The target is the acetolactate synthase small subunit from Clostridia.

Target sequence: MKGIFSVLVENKDGVLSQISGLFARRGFNIDSLAVGETERHDISSMTIVSTGDQRTVDQIEKHLNKKLDVIKVRRLEETRSVLHELMLIKVSYSATNRSSLIELCSVMGAKIVHVSPKSMVIEFHAAPDVLTDFIELVRSFGILELQRTGTICMAKD

Starting binder sequence: MGFTIIPRTVDGREERIEAEDLEELEAVLLGFVENAEQYEFAAVTEDGREDRNALIAFGPGGRAPWSLHVYRVDMDALPVLARVADRLASQ

The predicted pose of the binder on its target:
């Protein structure tokens, strides 16, 4: 199962180093981490994505709540949240399939940010599963390079 | 292990910097933090493990917030990235 956590922390005393060290010491299966400053300078917001059984996800939540500079931990539900991720992907093409790749980008809402004679760099920001679907759709053209940021998540309510 | 760092300046220039180990990586990234007015972000990739990548946005001049994005938390650079982010957060 997937555990998605929204964590608010005070920006004090190496709190980000402490949280990352918790992942390593406990052997938690953490997929991705995104953290950044909120509009309050002294508070950061973090999105943590984990894959594991219910016990593992519960343990992550419990240990995060015990950290001194952690203000709030929310476990988010995908169906009640907005998930987003940015991807850059370089895809090869030929003269015979160039138009198909361009049309696919237009249909999916992906942005072509650079064109070379035999490849394109495509920027796409969407929910993580939509990015995965796009990757599958372009695989037949040939994927040359791929970079993904990992997930950010915010509850709708 | 080695790391590739690609900083982007506020005027849109990029250059490629190589770090041979974690100590050199940290020194390079902290140099960007000390000069954060000049840098929008830096991409960090572990050489030979391209899905181990991260993006640090520095928030130059307070015009945008800083952030750190780590695609795979098991990257070797994570402790360095966390320390650099702690430095950004404390400014």
């Amino acid at each position: 199962m997937k555990g998605i956590f929204s964590v608010l922390v005070e920006n004090k005393d190496g709190v980000l180093s402490q949280i990352s060290g918790l992942f390593a010491r406990r052997g938690f299966n953490i997929d991705s981490l995104a953290v950044g400053e909120t509009e309050r300078h002294d508070i950061s917001s973090m999105t943590i994505v984990s894959t594991g059984d219910q016990r593992t996800v519960d343990q992550i939540e419990k240990h995060l709540n015990k950290k001194l500079d952690v203000i709030k931990v929310r476990r988010l539900e995908e169906t009640r949240s907005v998930l987003h991720e940015l991807m850059l992907i370089k895809v090869s093409y030929s003269a015979t399939n160039r138009s198909s790749l361009i049309e696919l980008c237009s249909v999916m809402g992906a942005k072509i940010v650079h064109v070379s004679p035999k490849s394109m760099v495509i920027e796409f920001h969407a929910a993580p599963d939509v990015l995965t679907d796009f990757i599958e759709l372009v695989r037949s053209f040939g994927i040359l390079e791929l970079q993904r940021t990992g997930t950010i998540c915010m509850a709708k309510d | 292990m080695g790391f590739t760092i690609i900083p982007r300046t506020v005027d849109g220039r990029e250059e490629r910097i190589e770090a041979e180990d974690l100590e050199e990586l940290e020194a390079v990234l902290l140099g960007f933090v000390e000069n954060a007015e000049q840098y929008e972000f830096a991409a960090v990739t572990e050489d030979g493990r391209e899905d181990r990548n991260a993006l640090i946005a520095f928030g130059p001049g307070g015009r945008a917030p800083w952030s750190l994005h780590v695609y795979r938390v098991d990257m070797d650079a994570l402790p360095v990235l966390a320390r650099v982010a702690d430095r950004l957060a404390s400014q």

Every structure and outcome here comes from computation, and none has been measured in an experiment.

## Mutant 1: L78V

We begin with L78V, which is computed to be neutral. Leu78, on the binder's second helix, rests against the target's Ser20, and the shorter valine hardly reaches it. That contact seems to count for little here, and we keep the starting design.

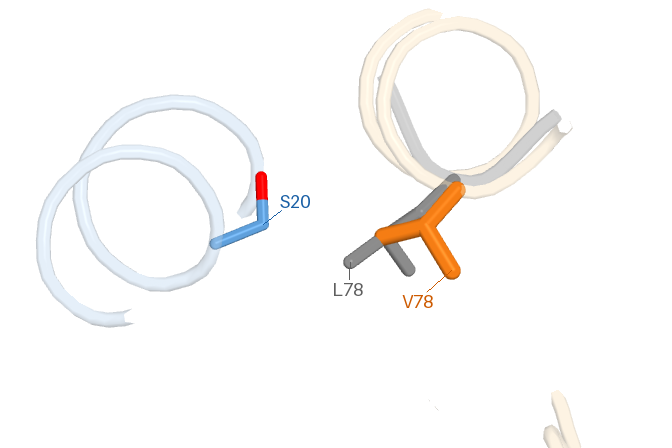
L78V beside the target's Ser20, with the old side chain gray, the new one orange and target residues blue. Here and below, any dashes link polar atoms that lie close in one sampled model; the text follows the consensus of the predictions, so the two can differ.

## Mutant 2: R72K

R72K is computed to be favorable. The binder's loop residue Arg72 only grazes the target's Asp31, whereas lysine lies against it and takes over the backbone hydrogen bond that the binder's Val73 made. Binder Met75 and Leu78 also settle onto target Ile30, and binder Glu50 forms a salt bridge with target Arg139.

Since the charge is unchanged, the gain may come from how the loop sits. This becomes the best design so far.

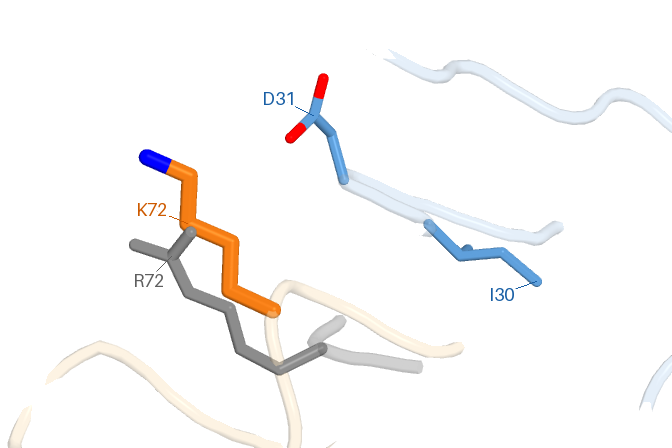
R72K with the target's Ile30 and Asp31.

## Mutant 3: N53R

For N53R, the computed effect is strongly unfavorable. Asn53, on the binder's fourth strand, hydrogen-bonds to the target's Gln147 and to the backbone of its Arg148. With arginine, no reliable complex is predicted. A long, positive side chain is plausibly a poor substitute for a compact amide so near a target arginine. Asn53 stays.

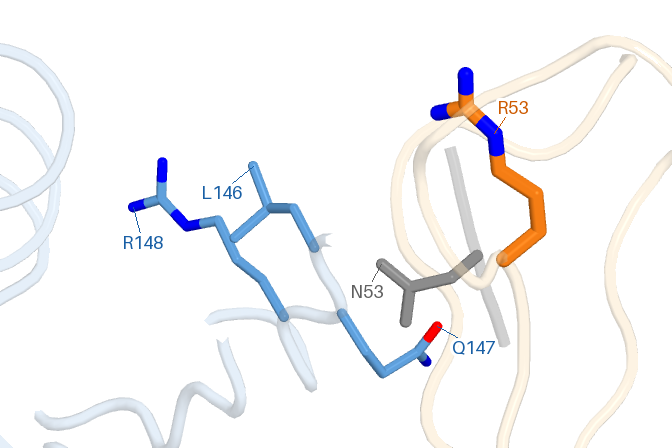
N53R with the target's Leu146, Gln147 and Arg148.

## Mutant 4: L68Q+V70A+Y71W

L68Q+V70A+Y71W is computed to be highly unfavorable and is dropped. All three positions lie on the binder's fifth strand, where Leu68 and Val70 pair through their backbones with the target's Val35 and Leu33, and Tyr71 hydrogen-bonds to its Arg148.

The mutant has no dependable placement on the target. Trading two hydrophobic side chains for a polar one and a tiny one could unsettle the strand, but we cannot separate that from the added bulk of tryptophan.

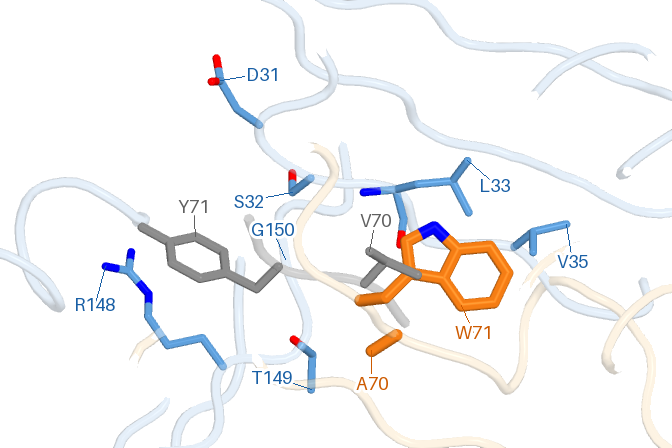
Y71W and V70A laid onto the earlier design's pose, with target residues including Leu33, Val35 and Arg148.

## Mutant 5: D51E+F58I+P79E

Next comes D51E+F58I+P79E, computed to be favorable. In a binder loop, Asp51 scarcely meets the target's Leu146. Glutamate, one carbon longer, packs against it and reaches target Arg139 for a salt bridge. Binder position 58 has no lasting target contact before or after, and helical position 79 only skims the surface.

The extra reach at 51 is a likely explanation, though it is not tested alone. All three mutations enter the best design so far.

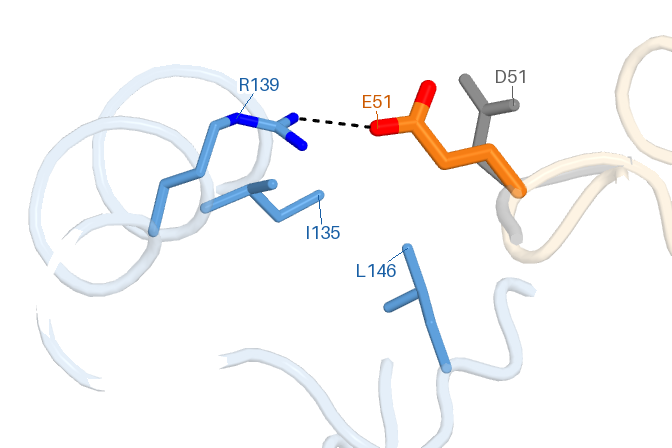
D51E with the target's Ile135, Arg139 and Leu146.

## Mutant 6: W66Y

With W66Y, the computed outcome is essentially unchanged. The binder's loop residue Trp66 covers the target's Leu16, Val35 and Glu37. Tyrosine gives up Val35 but adds hydrogen bonds to target Ser44 and the Glu37 backbone. Polar gains may offset the lost packing, and we keep tryptophan.

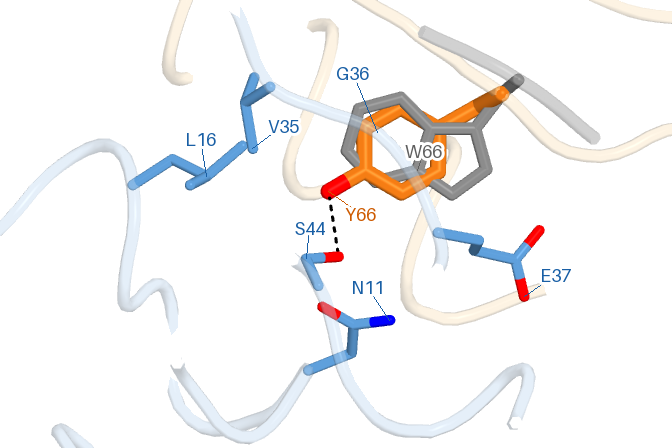
W66Y with target residues including Leu16, Val35, Glu37 and Ser44.

## Mutant 7: E34D+F41Y+E50L

The combination E34D+F41Y+E50L is computed to be neutral. Binder positions 34 and 41 make no persistent target contact in either form. At loop position 50, leucine exchanges the salt bridge to target Arg139 for packing on target Ile143, Leu144 and Glu145. The binder's Glu51 still pairs with that arginine, perhaps making a second acid dispensable. Nothing is carried forward.

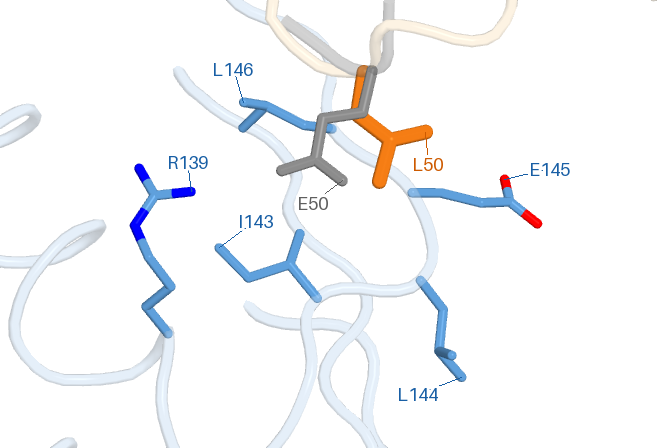
E50L with the target's Arg139 and Ile143 through Leu146.

## Mutant 8: E50L+S90A

E50L+S90A makes little computed difference. The binder's Leu50 again replaces the salt bridge with hydrophobic contact, here on the target's Ile143 and Leu144. Position 90, near the end of the binder's second helix, engages the target as neither serine nor alanine. The exchange looks even, and the best design so far stands.

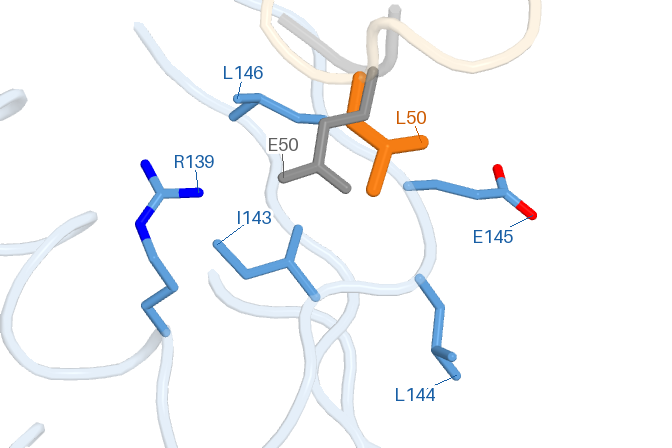
E50L near the target's Arg139, Ile143 and Leu144.

## Mutant 9: Y71P

Y71P is computed to be unfavorable. Proline still touches the target's Arg148, and also its Thr149, but loses the hydrogen bond that the binder's Tyr71 made to Arg148. The backbone bond to target Asp31 shifts from binder Lys72 back to Val73, and binder Leu78 leaves target Ile30.

Proline has no backbone NH and fits poorly in strands, so it may distort this stretch. We retain tyrosine.

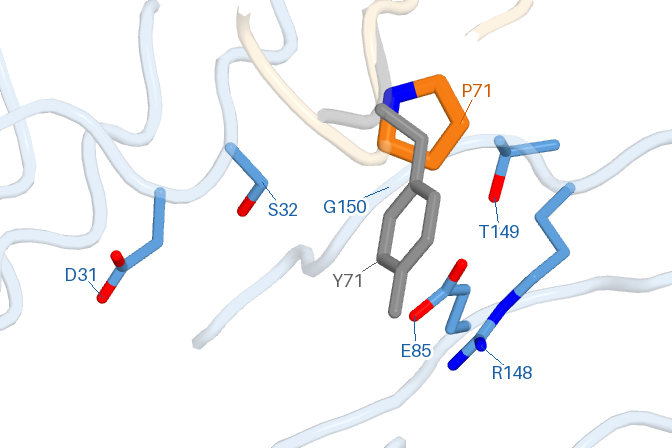
Y71P with target residues including Asp31, Arg148 and Thr149.

## Mutant 10: P7A+E50L

The computed effect of P7A+E50L is favorable. Position 7, on the binder's first strand, has no stable target contact before or after. Binder Leu50 trades the Arg139 salt bridge for packing on target Ile143, and binder Leu55 now meets target Gln147.

Because E50L brought no gain in two other combinations, removing a strand proline may be helping indirectly, but the contacts do not settle this. Both mutations join the best design so far.

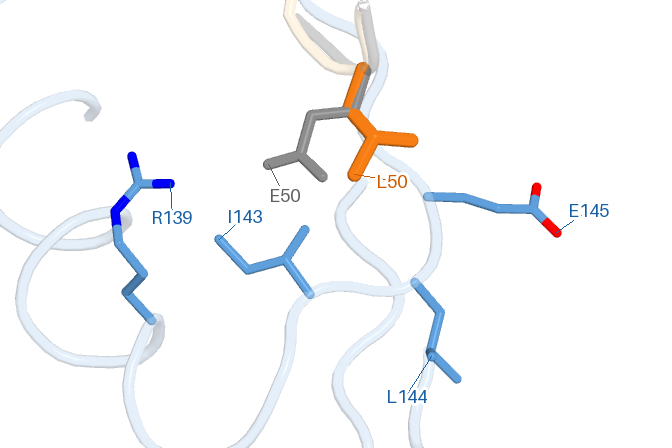
E50L with the target's Arg139, Ile143, Leu144 and Glu145.

## Mutant 11: A82L+D86F

A82L+D86F, both on the binder's second helix, is computed to be very unfavorable. Asp86 hydrogen-bonds to the target's Ser17 and to the backbone of its Leu16 and Ser17, as an acid does when capping the start of a helix. Phenylalanine cannot do this and lies against target Lys12 and Asp13.

Binder Ala82 touches target Leu16, and leucine extends to Ser20 and Leu33, but binder Trp66 loses Leu16. The missing cap probably costs much, though crowding may contribute. Neither mutation is kept.

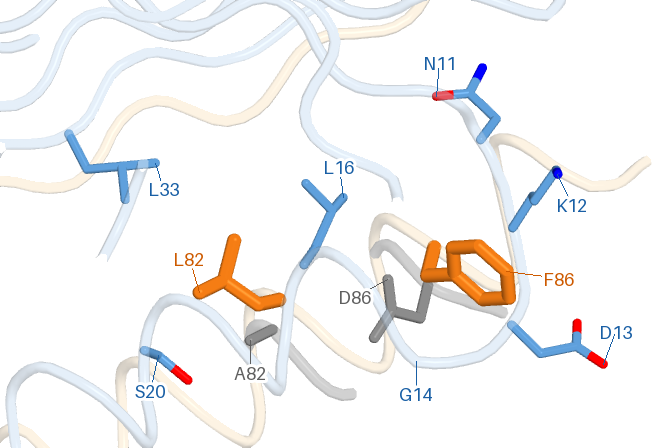
D86F and A82L with target residues including Lys12, Asp13, Leu16, Ser20 and Leu33.

## Mutant 12: V70M+K72I+A85K

For V70M+K72I+A85K, the computed result is severely unfavorable. The binder's Val70 and Lys72 make backbone hydrogen bonds to the target's Leu33 and Asp31, while its helical Ala85 just brushes target Leu16. The mutant yields no trustworthy complex. Disturbed strand pairing or a lysine forced near a hydrophobic residue could be responsible, and we discard all three.

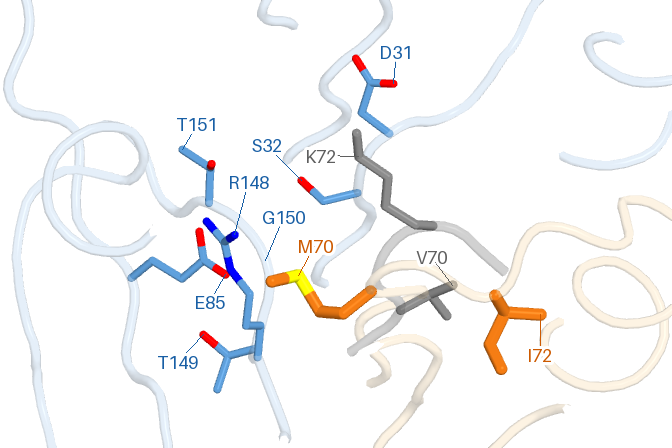
V70M and K72I laid onto the earlier design's pose, with target residues including Asp31, Ser32 and Arg148.

## Mutant 13: E51I+L78Y

E51I+L78Y is computed to be unfavorable. Isoleucine at binder position 51 still packs on the target's Leu146 but cannot pair with its Arg139. Binder Tyr78 stays on target Ile30 and hydrogen-bonds to its backbone, while giving up Ser20.

With leucine at 50, neither loop position now offers Arg139 an acid, which may outweigh the new hydrogen bond. The best design so far is unchanged.

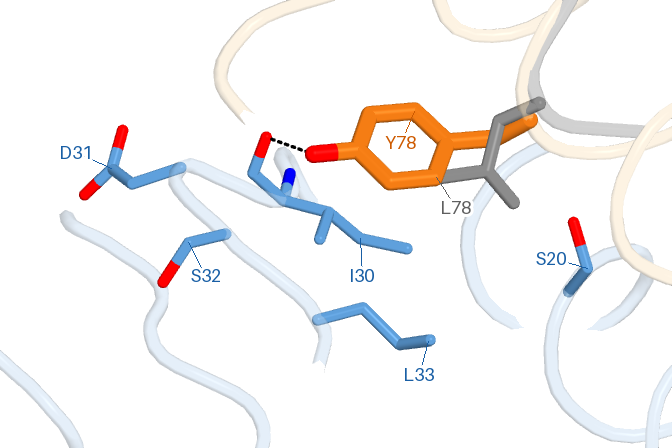
L78Y with target residues including Ser20 and Ile30.

## Mutant 14: N53S+L68F+Y71R

N53S+L68F+Y71R is computed to be unfavorable by a wide margin. Serine at binder position 53 loses asparagine's hold on the target's Gln147 and Arg148. Binder Phe68 keeps the pairing with target Val35 and adds packing on Leu16 and Leu33. Binder Arg71 forms a salt bridge with target Glu85, but brings positive charge close to Arg148 and loses tyrosine's hydrogen bond.

The binder's Leu50 and Glu51 also lose their contacts, suggesting that this side of the interface loosens. We keep none of these.

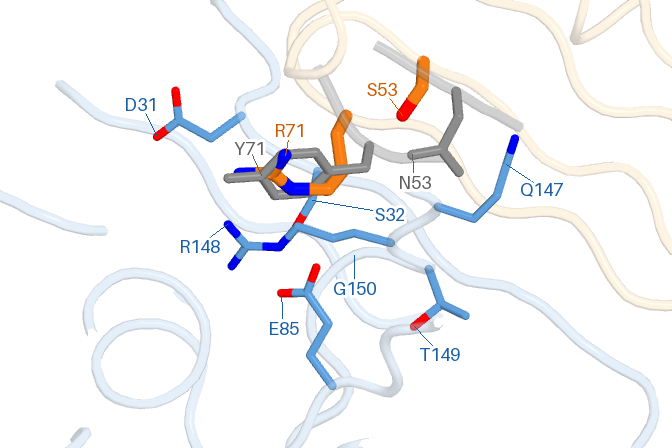
Y71R and N53S with target residues including Glu85, Gln147 and Arg148.

## Mutant 15: L50E+W66Y+Y71R

We turn to L50E+W66Y+Y71R, computed to be unfavorable. Binder Glu50 leaves the target's Ile143, and binder Glu51 loses its salt bridge to Arg139. Tyr66 of the binder hydrogen-bonds to target Ser44 and Glu37 but uncovers Leu16 and Val35. The binder's Arg71 again pairs with target Glu85 while sitting beside Arg148.

W66Y was neutral earlier, so suspicion falls on the other two, especially the charge repulsion shared with the previous mutant. This one is also set aside.

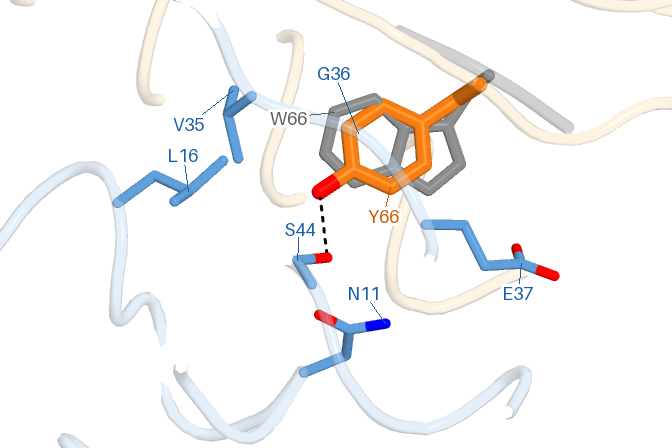
W66Y with the target's Asn11, Leu16, Val35, Gly36, Glu37 and Ser44.

## What this target wants

The best design overall is mutant 10, carrying P7A+E50L+D51E+F58I+R72K+P79E. It is computed to be far more favorable than the start, and its interface is predicted with confidence.

Final binder sequence: MGFTIIARTVDGREERIEAEDLEELEAVLLGFVENAEQYEFAAVTEDGRLERNALIAIGPGGRAPWSLHVYKVDMDALEVLARVADRLASQ

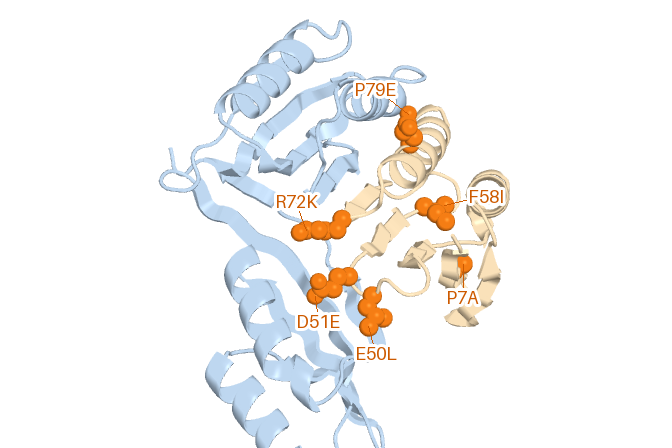
The final complex, with the target pale blue, the binder pale orange and side chains that differ from the start as orange spheres.

The predictions favor a binder whose Leu68, Val70 and Lys72 pair through their backbones with the target's Val35, Leu33 and Asp31. Beside that strand, they favor an aromatic residue at binder position 66 near target Leu16, and hydrophobic Met75 and Leu78 on target Ile30. A small Ala82 and a capping Asp86 suit the target's helix at Leu16 and Ser17.

Across the interface, they favor the binder's uncharged, hydrogen-bonding Asn53 and Tyr71 at target Gln147 and Arg148, and a glutamate at 51 long enough to reach target Arg139. Binder position 50 can then hold leucine against target Ile143.

They argue against proline at binder position 71 and arginine at 53. Less certainly, because these came with other mutations, they also disfavor arginine at 71, replacing Val70, and trading the acids at 51 or 86 for hydrophobic side chains.